User: The target is the bacterial co-chaperonin GroES.

Target sequence: MARPKKSKIRPVPGYILVKPEAQEKTTVSGIVLPDSHEDKPQQGTVISIGNAIYDDGKEILAPCKAGDTVIYREWGGKEYKENNVELLLLKFDDIMATIQD

Starting antibody Fv: VH: QVQLVQSGAEVKKPGASVKVSCKASGYTFTDHHMHWVRQAPGQGLEWMGYISPNFGRTKYAQNFQDRVTMTRDTSISTAYMELSRLRSDDTAVYYCARLKDGTSNSGALDYWGQGTTVTVSS VL: DIVMSQSPSSLSASVGDRVTITCKSSQSLLSYGNGKNYLAWYQQKPGKSPKLLIYWASNLESGVPDRFSGSGSGTDFTLTISSLQPEDFATYYCQQSWSGLTFGQGTKLEIK

In silico complex, binder last:
């Protein structure tokens, strides 16, 4: 499967496009693969960010930038497949943390 | 009109597996996570996990992690839950339930299947 | 796992009564990022599937009578039925969705 050269999805203000990390799978008979955890946080790589939004007159900027690894809310995000690449469209307030490289 | 229609009742022996189906209609199947919740006789509700029909991604409750498999067939808008190594205390009604407002919302379950009774007895 | 404790386990009330059911979470369900509490309430009648009543602690699901209301924040939540009707005989469950899903043990409401 080829990586997308460029996503056609451009987030509107208040939204963030994320590529979710590959998910761990349990093997036959329930054997868990190395470094698997049932409570592993939802994580992904930021592809692009939307512009600021305004809440009660206050400017709210995206809490991350393109290239960041983010932890996001479990029920967060609108799912899309683009050329067999899984993408997630999140709101700013769905981002819980960035992971610094 | 949203409907979730589940497969019929099952009687199983300890050690067997059961696979319950949940056919969705009245909405775009891949837009909503599908959850599975069970209820033992006279008991409360117990969450088992969910599947994202679009991605095929799953998350299982810790108590079921080593025995449950959730799958789907998007061509027929159907989700499946398989529970292996059945025990008598797996006797319950098994429900499928749709996540409200797709994949980003309150975590509430707005539509439920009719339930599938699974009886595990020797 | 987040533990959800309901009180009382059962109660009896008459038609027209105001009924209050409480739910306590072992962890806060309040998101400071969006100001929402990840708490829902369900009604289940005997032999039937659960029915969603309340989401985000206080939002009434479409088609649910306005005698039902939800309140509370953080760890303490309340479902109120302002004027009990005969069709409200059921078991009520709270549910957290902060991390996975966990249901309270249920509150059985009996109507005299």
């Amino acid at each position: 499967m080829a990586r997308p050269k460029k996503s056609k999805i451009r987030p509107v203000p208040g939204y963030i496009l994320v590529k979710p990390e590959a998910q761990e799978k349990t093997t036959v008979s329930g054997i868990v693969l190395p470094d698997s955890h049932e409570d592993k946080p939802q994580q992904g790589t930021v592809i692009s960010i939307g512009n600021a939004i305004y809440d009660d007159g206050k400017e709210i900027l995206a809490p991350c930038k393109a290239g960041d690894t983010v932890i996001y809310r479990e029920w967060g995000g609108k799912e899309y497949k683009e050329n067999n690449v899984e993408l997630l469209l999140l709101k700013f307030d769905d981002i819980m943390a960035t992971i610094q490289d | 009109q949203v409907q979730l229609v589940q497969s019929g009742a099952e009687v199983k022996k300890p050690g067997a597996s059961v696979k319950v189906s949940c056919k969705a209609s009245g909405y775009t199947f891949t837009d909503h996570h599908m959850h599975w919740v069970r209820q033992a006789p006279g008991q409360g509700l117990e969450w088992m996990g969910y599947i994202s029909p679009n991605f095929g991604r799953t998350k299982y409750a810790q108590n079921f992690q080593d025995r449950v498999t959730m799958t789907r067939d998007t061509s027929i808008s159907t989700a499946y839950m398989e529970l292996s190594r059945l025990r008598s205390d797996d006797t319950a009604v098994y429900y499928c339930a749709r996540l409200k407002d797709g994949t980003s919302n309150s975590g509430a379950l707005d539509y439920w299947g009719q339930g599938t009774t699974v009886t595990v007895s020797s | 796992d987040i533990v959800m404790s309901q009180s009382p386990s059962s109660l009896s009330a008459s038609v027209g009564d105001r009924v209050t059911i409480t739910c306590k979470s072992s962890q806060s369900l309040l998101s400071y990022g969006n100001g929402k509490n990840y708490l829902a309430w369900y009604q289940q009648k005997p032999g039937k599937s659960p029915k969603l009543l309340i989401y985000w602690a206080s939002n009434l699901e479409s088609g649910v009578p306005d005698r039902f209301s939800g309140s509370g924040s953080g760890t303490d939540f309340t479902l109120t039925i302002s004027s009990l009707q005969p069709e409200d005989f059921a078991t009520y469950y709270c549910q957290q969705s902060w991390s996975g899903l966990t249901f309270g043990q249920g509150t059985k409401l009996e109507i005299k």

Expert: All structures and binding effects here are predicted by computation, not measured in experiments.

User: Numbering each chain sequentially, what does heavy Y50→F do?

Expert: Predicted affinity is lower. In CDR-H2, heavy Y50 rests against target W75. Phenylalanine keeps the ring but lacks the hydroxyl, which suggests that group helps, though the mutant has no reliable pose to show how.

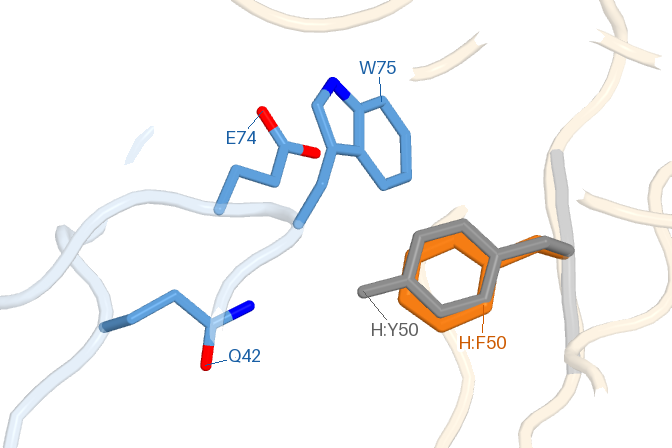
Heavy Y50→F is overlaid on the baseline pose, with the old side chain gray, the new one orange, and target Q42, E74 and W75 blue. Only one of the repeated predictions is pictured each time, with dashes for its possible hydrogen bonds; a bond that most other predictions lack is treated as absent in the text.

User: What about heavy F55→H?

Expert: Predicted affinity is much lower. This CDR-H2 phenylalanine lies against target E79, K81 and E86. Those charged residues also have hydrocarbon stems, which may suit a nonpolar ring better than histidine. The mutant's own contacts are uncertain.

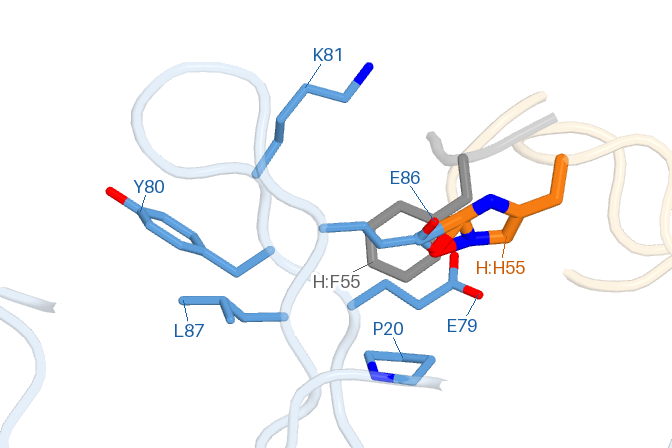
Heavy F55→H is shown with target E79, K81 and E86.

User: And heavy H35→Y?

Expert: This mutant has far lower predicted affinity. Heavy H35 in CDR-H1 touches target W75. The larger tyrosine may crowd that tryptophan, but no dependable structure confirms it.

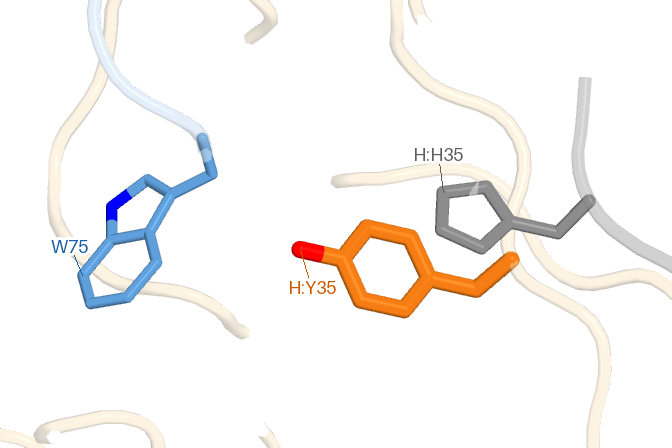
Heavy H35→Y appears beside target W75.

User: How does heavy R57→K fare?

Expert: Predicted affinity is much lower. From CDR-H2, heavy R57 contacts target P20 and Q23, hydrogen-bonds to the E21 backbone and forms a salt bridge with E86. The lysine mutant cannot be placed reliably, but positive charge alone seems unable to replace arginine's broad, hydrogen-bonding tip.

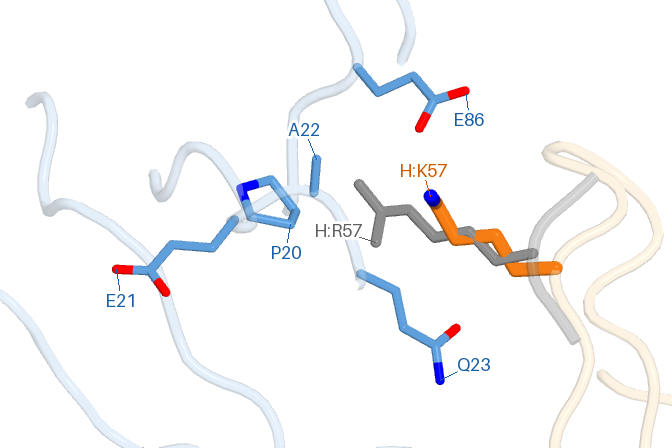
Heavy R57→K is drawn with target P20, E21, Q23 and E86.

User: What happens with heavy S52→R?

Expert: Predicted affinity is about unchanged, so serine stays. Heavy S52 in CDR-H2 hydrogen-bonds to target E79. Arginine lies against E79, makes a salt bridge with it and bonds to the target G77 backbone.

The pose also shifts: heavy H33 meets target W75, heavy Y50 bonds to target E74, and heavy Q62 touches target H37. However, heavy H33 loses its hydrogen bond to target E79, so gains and costs may cancel.

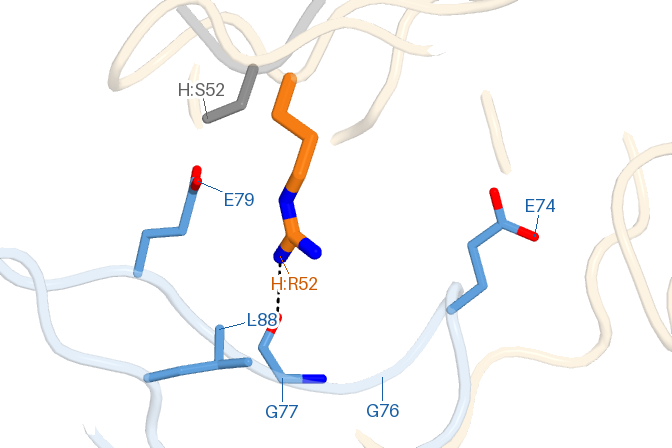
Heavy S52→R is shown near target G77 and E79.

User: And light G33→Y?

Expert: It gives lower predicted affinity. This CDR-L1 glycine only grazes target D93. Tyrosine might be too bulky or restrict the loop's shape, though its placement is unresolved.

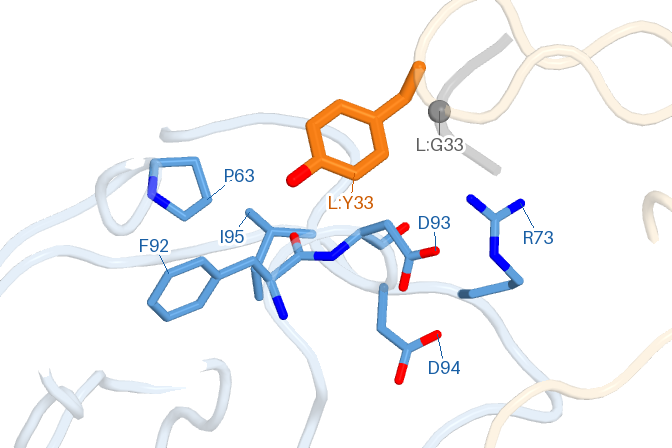
Light G33→Y appears with target R73, D93 and D94.

User: What does heavy F55→I do?

Expert: Predicted affinity is far lower, and no trustworthy pose emerges. Isoleucine is nonpolar but branched, so the surface formed by target E79, K81 and E86 seems to want phenylalanine's flat shape as well as its hydrophobicity.

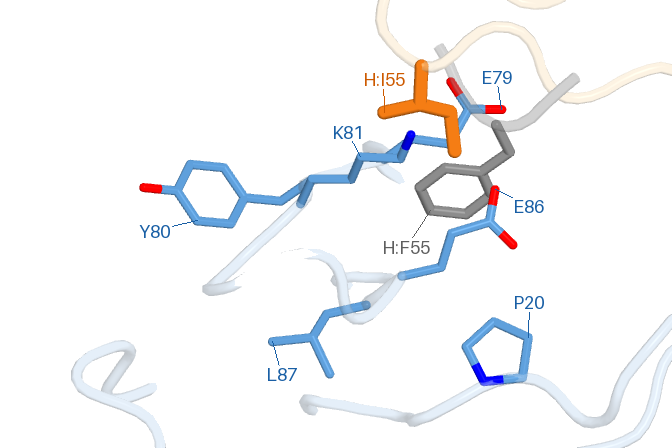
Heavy F55→I is drawn beside target E79, K81 and E86.

User: How about heavy D31→N/F55→Y?

Expert: The pair has much lower predicted affinity. Asparagine removes the CDR-H1 charge that pairs with target K78, while tyrosine adds a hydroxyl to the ring facing target E79, K81 and E86. The new contacts are uncertain, and either mutation or both could be responsible.

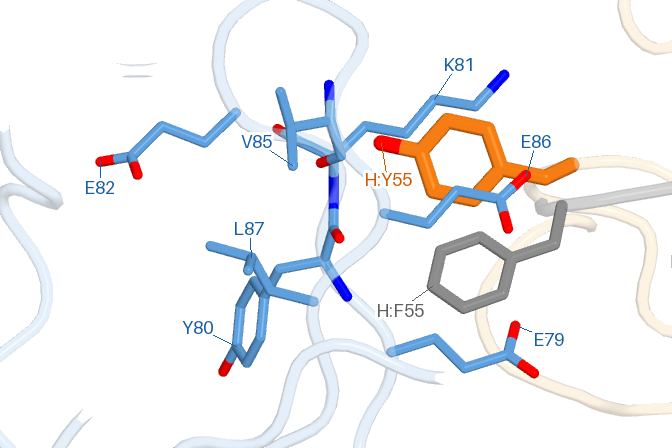
Heavy F55→Y is overlaid on the baseline pose near target E79, K81 and E86.

User: And light L101→D?

Expert: Predicted affinity is far lower. This CDR-L3 leucine sits against target W75. The mutant lacks a convincing pose, but burying a carboxylate beside that ring is probably costly.

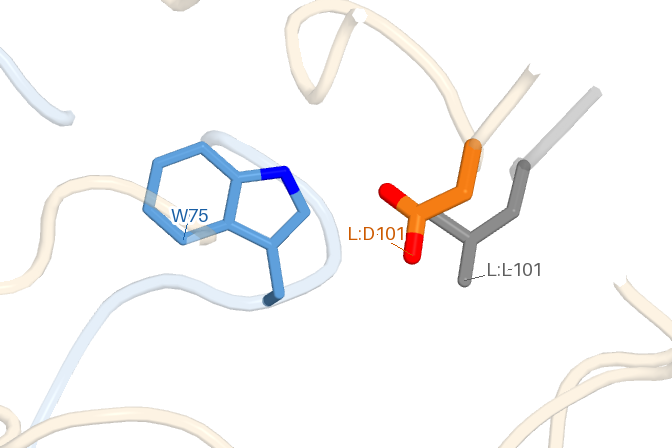
Light L101→D is shown with target W75.

User: What comes of heavy N54→L?

Expert: Predicted affinity is higher, and this mutant becomes the baseline. The CDR-H2 backbone keeps its hydrogen bond to target K81, while leucine adds packing against target E79, Y80 and K81. Covering their aromatic and hydrocarbon parts plausibly explains the gain. Heavy L99 also comes into contact with target W75.

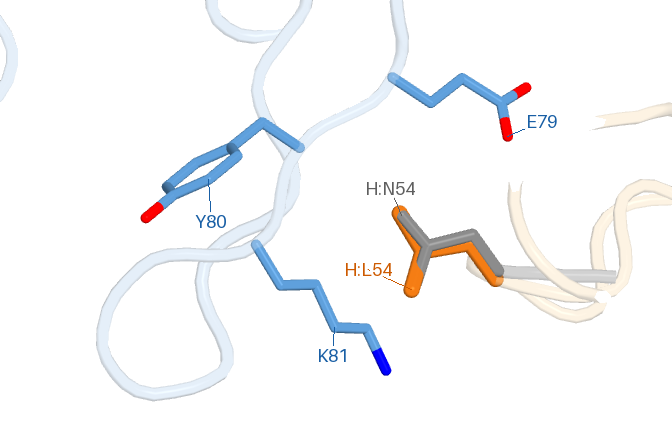
Heavy N54→L appears beside target E79, Y80 and K81.

User: What about heavy N105→G/light G100→S?

Expert: Together they give higher predicted affinity, and both join the baseline. In CDR-H3, heavy N105 leans on target W75, whereas glycine makes a backbone-to-backbone hydrogen bond with it, perhaps because the loop can approach more closely. Nearby, heavy T103 bonds to the target G77 and E79 backbones and touches E79.

In CDR-L3, light S100 retains glycine's backbone bond to target E74. The visible changes center on the heavy chain, but neither mutation is tested alone.

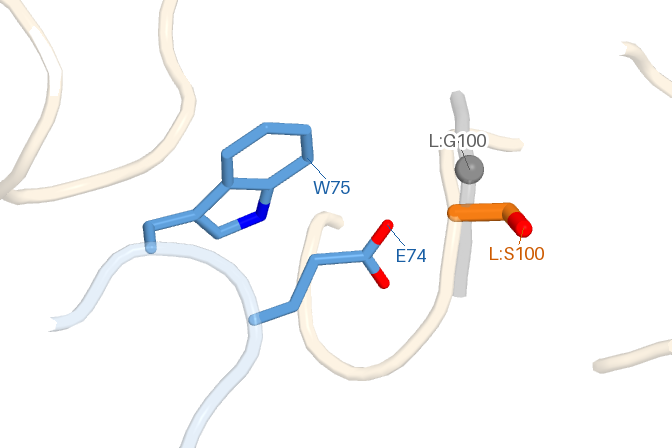
Light G100→S is drawn with target E74 and W75.

User: How does heavy Y50→F/R57→N compare?

Expert: Its predicted affinity is lower than the baseline's. Heavy F50 still touches target W75 and also meets E74. Heavy N57 contacts target E79 and hydrogen-bonds to E86, giving up arginine's salt bridge and its reach to target P20, E21 and Q23.

Heavy H33 trades its bond to target E79 for contacts along W75, G76 and G77. Heavy H35 leaves target W75, and heavy L54 leaves target E79. The cost cannot be assigned to just one mutation.

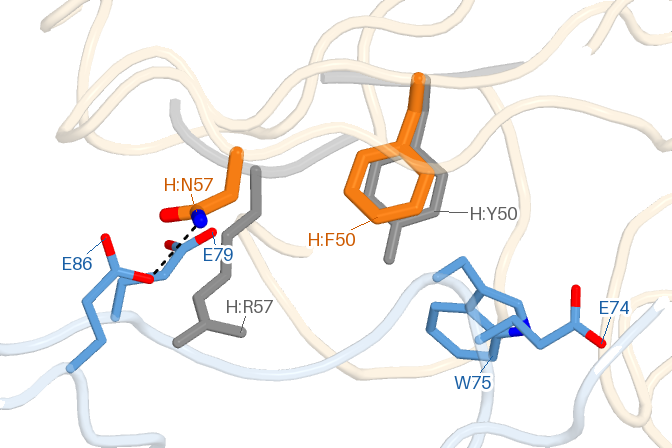
Heavy Y50→F/R57→N is shown with target E74, W75, E79 and E86, with the baseline binder overlaid on the new pose.

User: And light L101→K?

Expert: Predicted affinity is lower. Lysine preserves leucine's contact with target W75, while heavy F55 loses touch with target L88. Taken with the aspartate mutant, this suggests that neither charge suits the position.

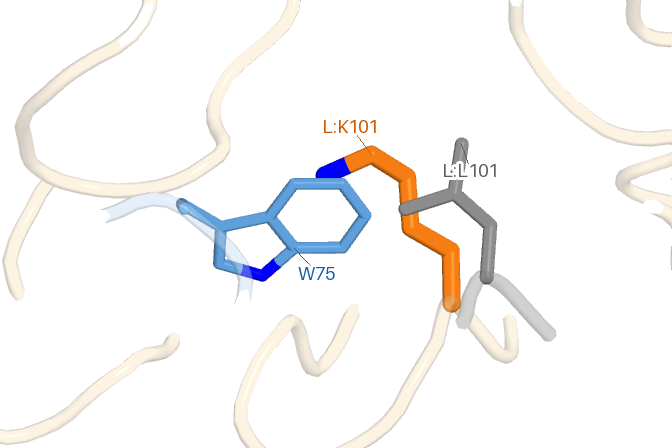
Light L101→K appears next to target W75.

User: What does heavy S106→I do?

Expert: It lowers predicted affinity. This CDR-H3 serine only brushes target W75, and isoleucine makes no lasting target contact. Heavy S104 loses contact with target G76, so the effect may pass through the loop's shape.

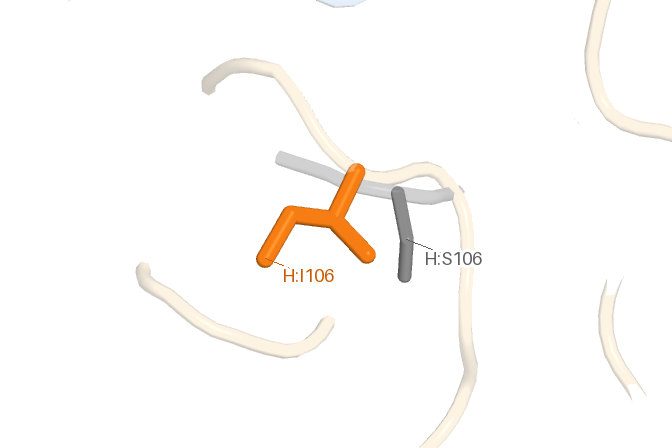
Heavy S106→I is shown with no target residue close enough to draw.

User: And heavy S106→M?

Expert: Here too, predicted affinity is lower. Methionine, like serine, hardly reaches target W75, while heavy F55 parts from target K81 and heavy L99 from target W75. A larger hydrophobic residue may disturb other contacts while adding little itself.

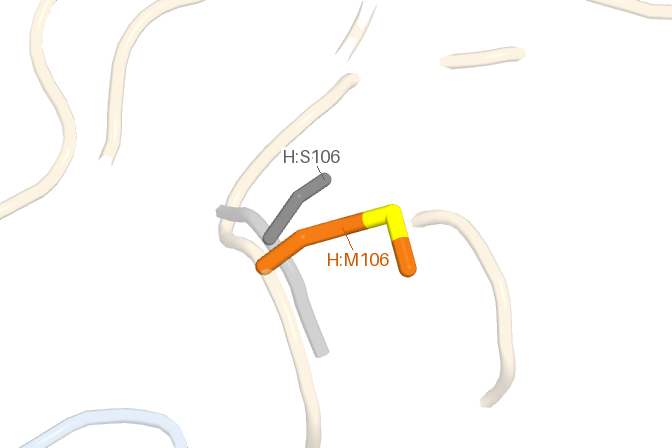
Heavy S106→M appears with no target residue in drawing range.

User: What happens with light S31→Y?

Expert: Predicted affinity is higher, so the baseline takes this mutation. The CDR-L1 serine hydrogen-bonds to target R73. Tyrosine instead lies against target R73 and M96 and bonds to the D93 backbone. Its ring probably supplies packing surface while carrying a hydroxyl farther than serine can.

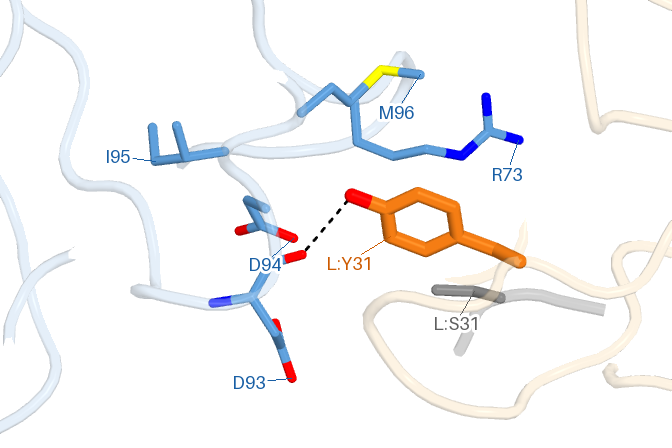
Light S31→Y is drawn with target R73, D93 and M96.

User: How about heavy R57→L?

Expert: The result is lower predicted affinity. Leucine finds no stable target contact, forfeiting arginine's interactions with target P20, E21, Q23 and E86. It appears too short and nonpolar for this site.

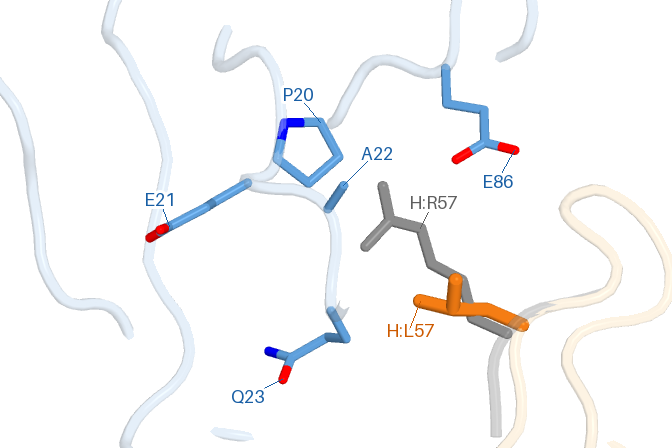
Heavy R57→L is shown near target P20, E21, Q23 and E86.

User: Which design ranks best overall?

Expert: It carries heavy N54→L/N105→G and light S31→Y/G100→S. Its predicted affinity is much higher than the starting design's, and its interface is modelled with confidence.

Final sequence: VH: QVQLVQSGAEVKKPGASVKVSCKASGYTFTDHHMHWVRQAPGQGLEWMGYISPLFGRTKYAQNFQDRVTMTRDTSISTAYMELSRLRSDDTAVYYCARLKDGTSGSGALDYWGQGTTVTVSS VL: DIVMSQSPSSLSASVGDRVTITCKSSQSLLYYGNGKNYLAWYQQKPGKSPKLLIYWASNLESGVPDRFSGSGSGTDFTLTISSLQPEDFATYYCQQSWSSLTFGQGTKLEIK

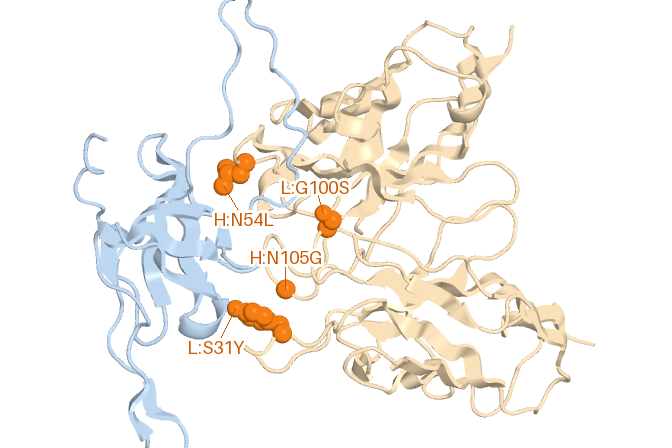
The final complex shows the target in pale blue, the binder in pale orange, and side chains that differ from the start as orange spheres.

User: What does this target want from a binder?

Expert: The predictions favor surrounding target W75 with heavy H35, Y50 and L99 and light Y38 and L101. Heavy G105 bonds to that tryptophan's backbone, though its benefit is seen only together with light S100.

Along target E79 to K81, they favor nonpolar packing from heavy L54 and F55, with heavy H33, S52 and T103 supplying hydrogen bonds. Arginine is preferred at heavy 57 to span target E21 and E86, and tyrosine at light 31 to cover target R73 and M96.

They disfavor charge at light 101 and extra bulk at heavy 35, heavy 106 or light 33. Even conservative swaps deserve caution: heavy Y50→F and heavy R57→K each lower predicted affinity.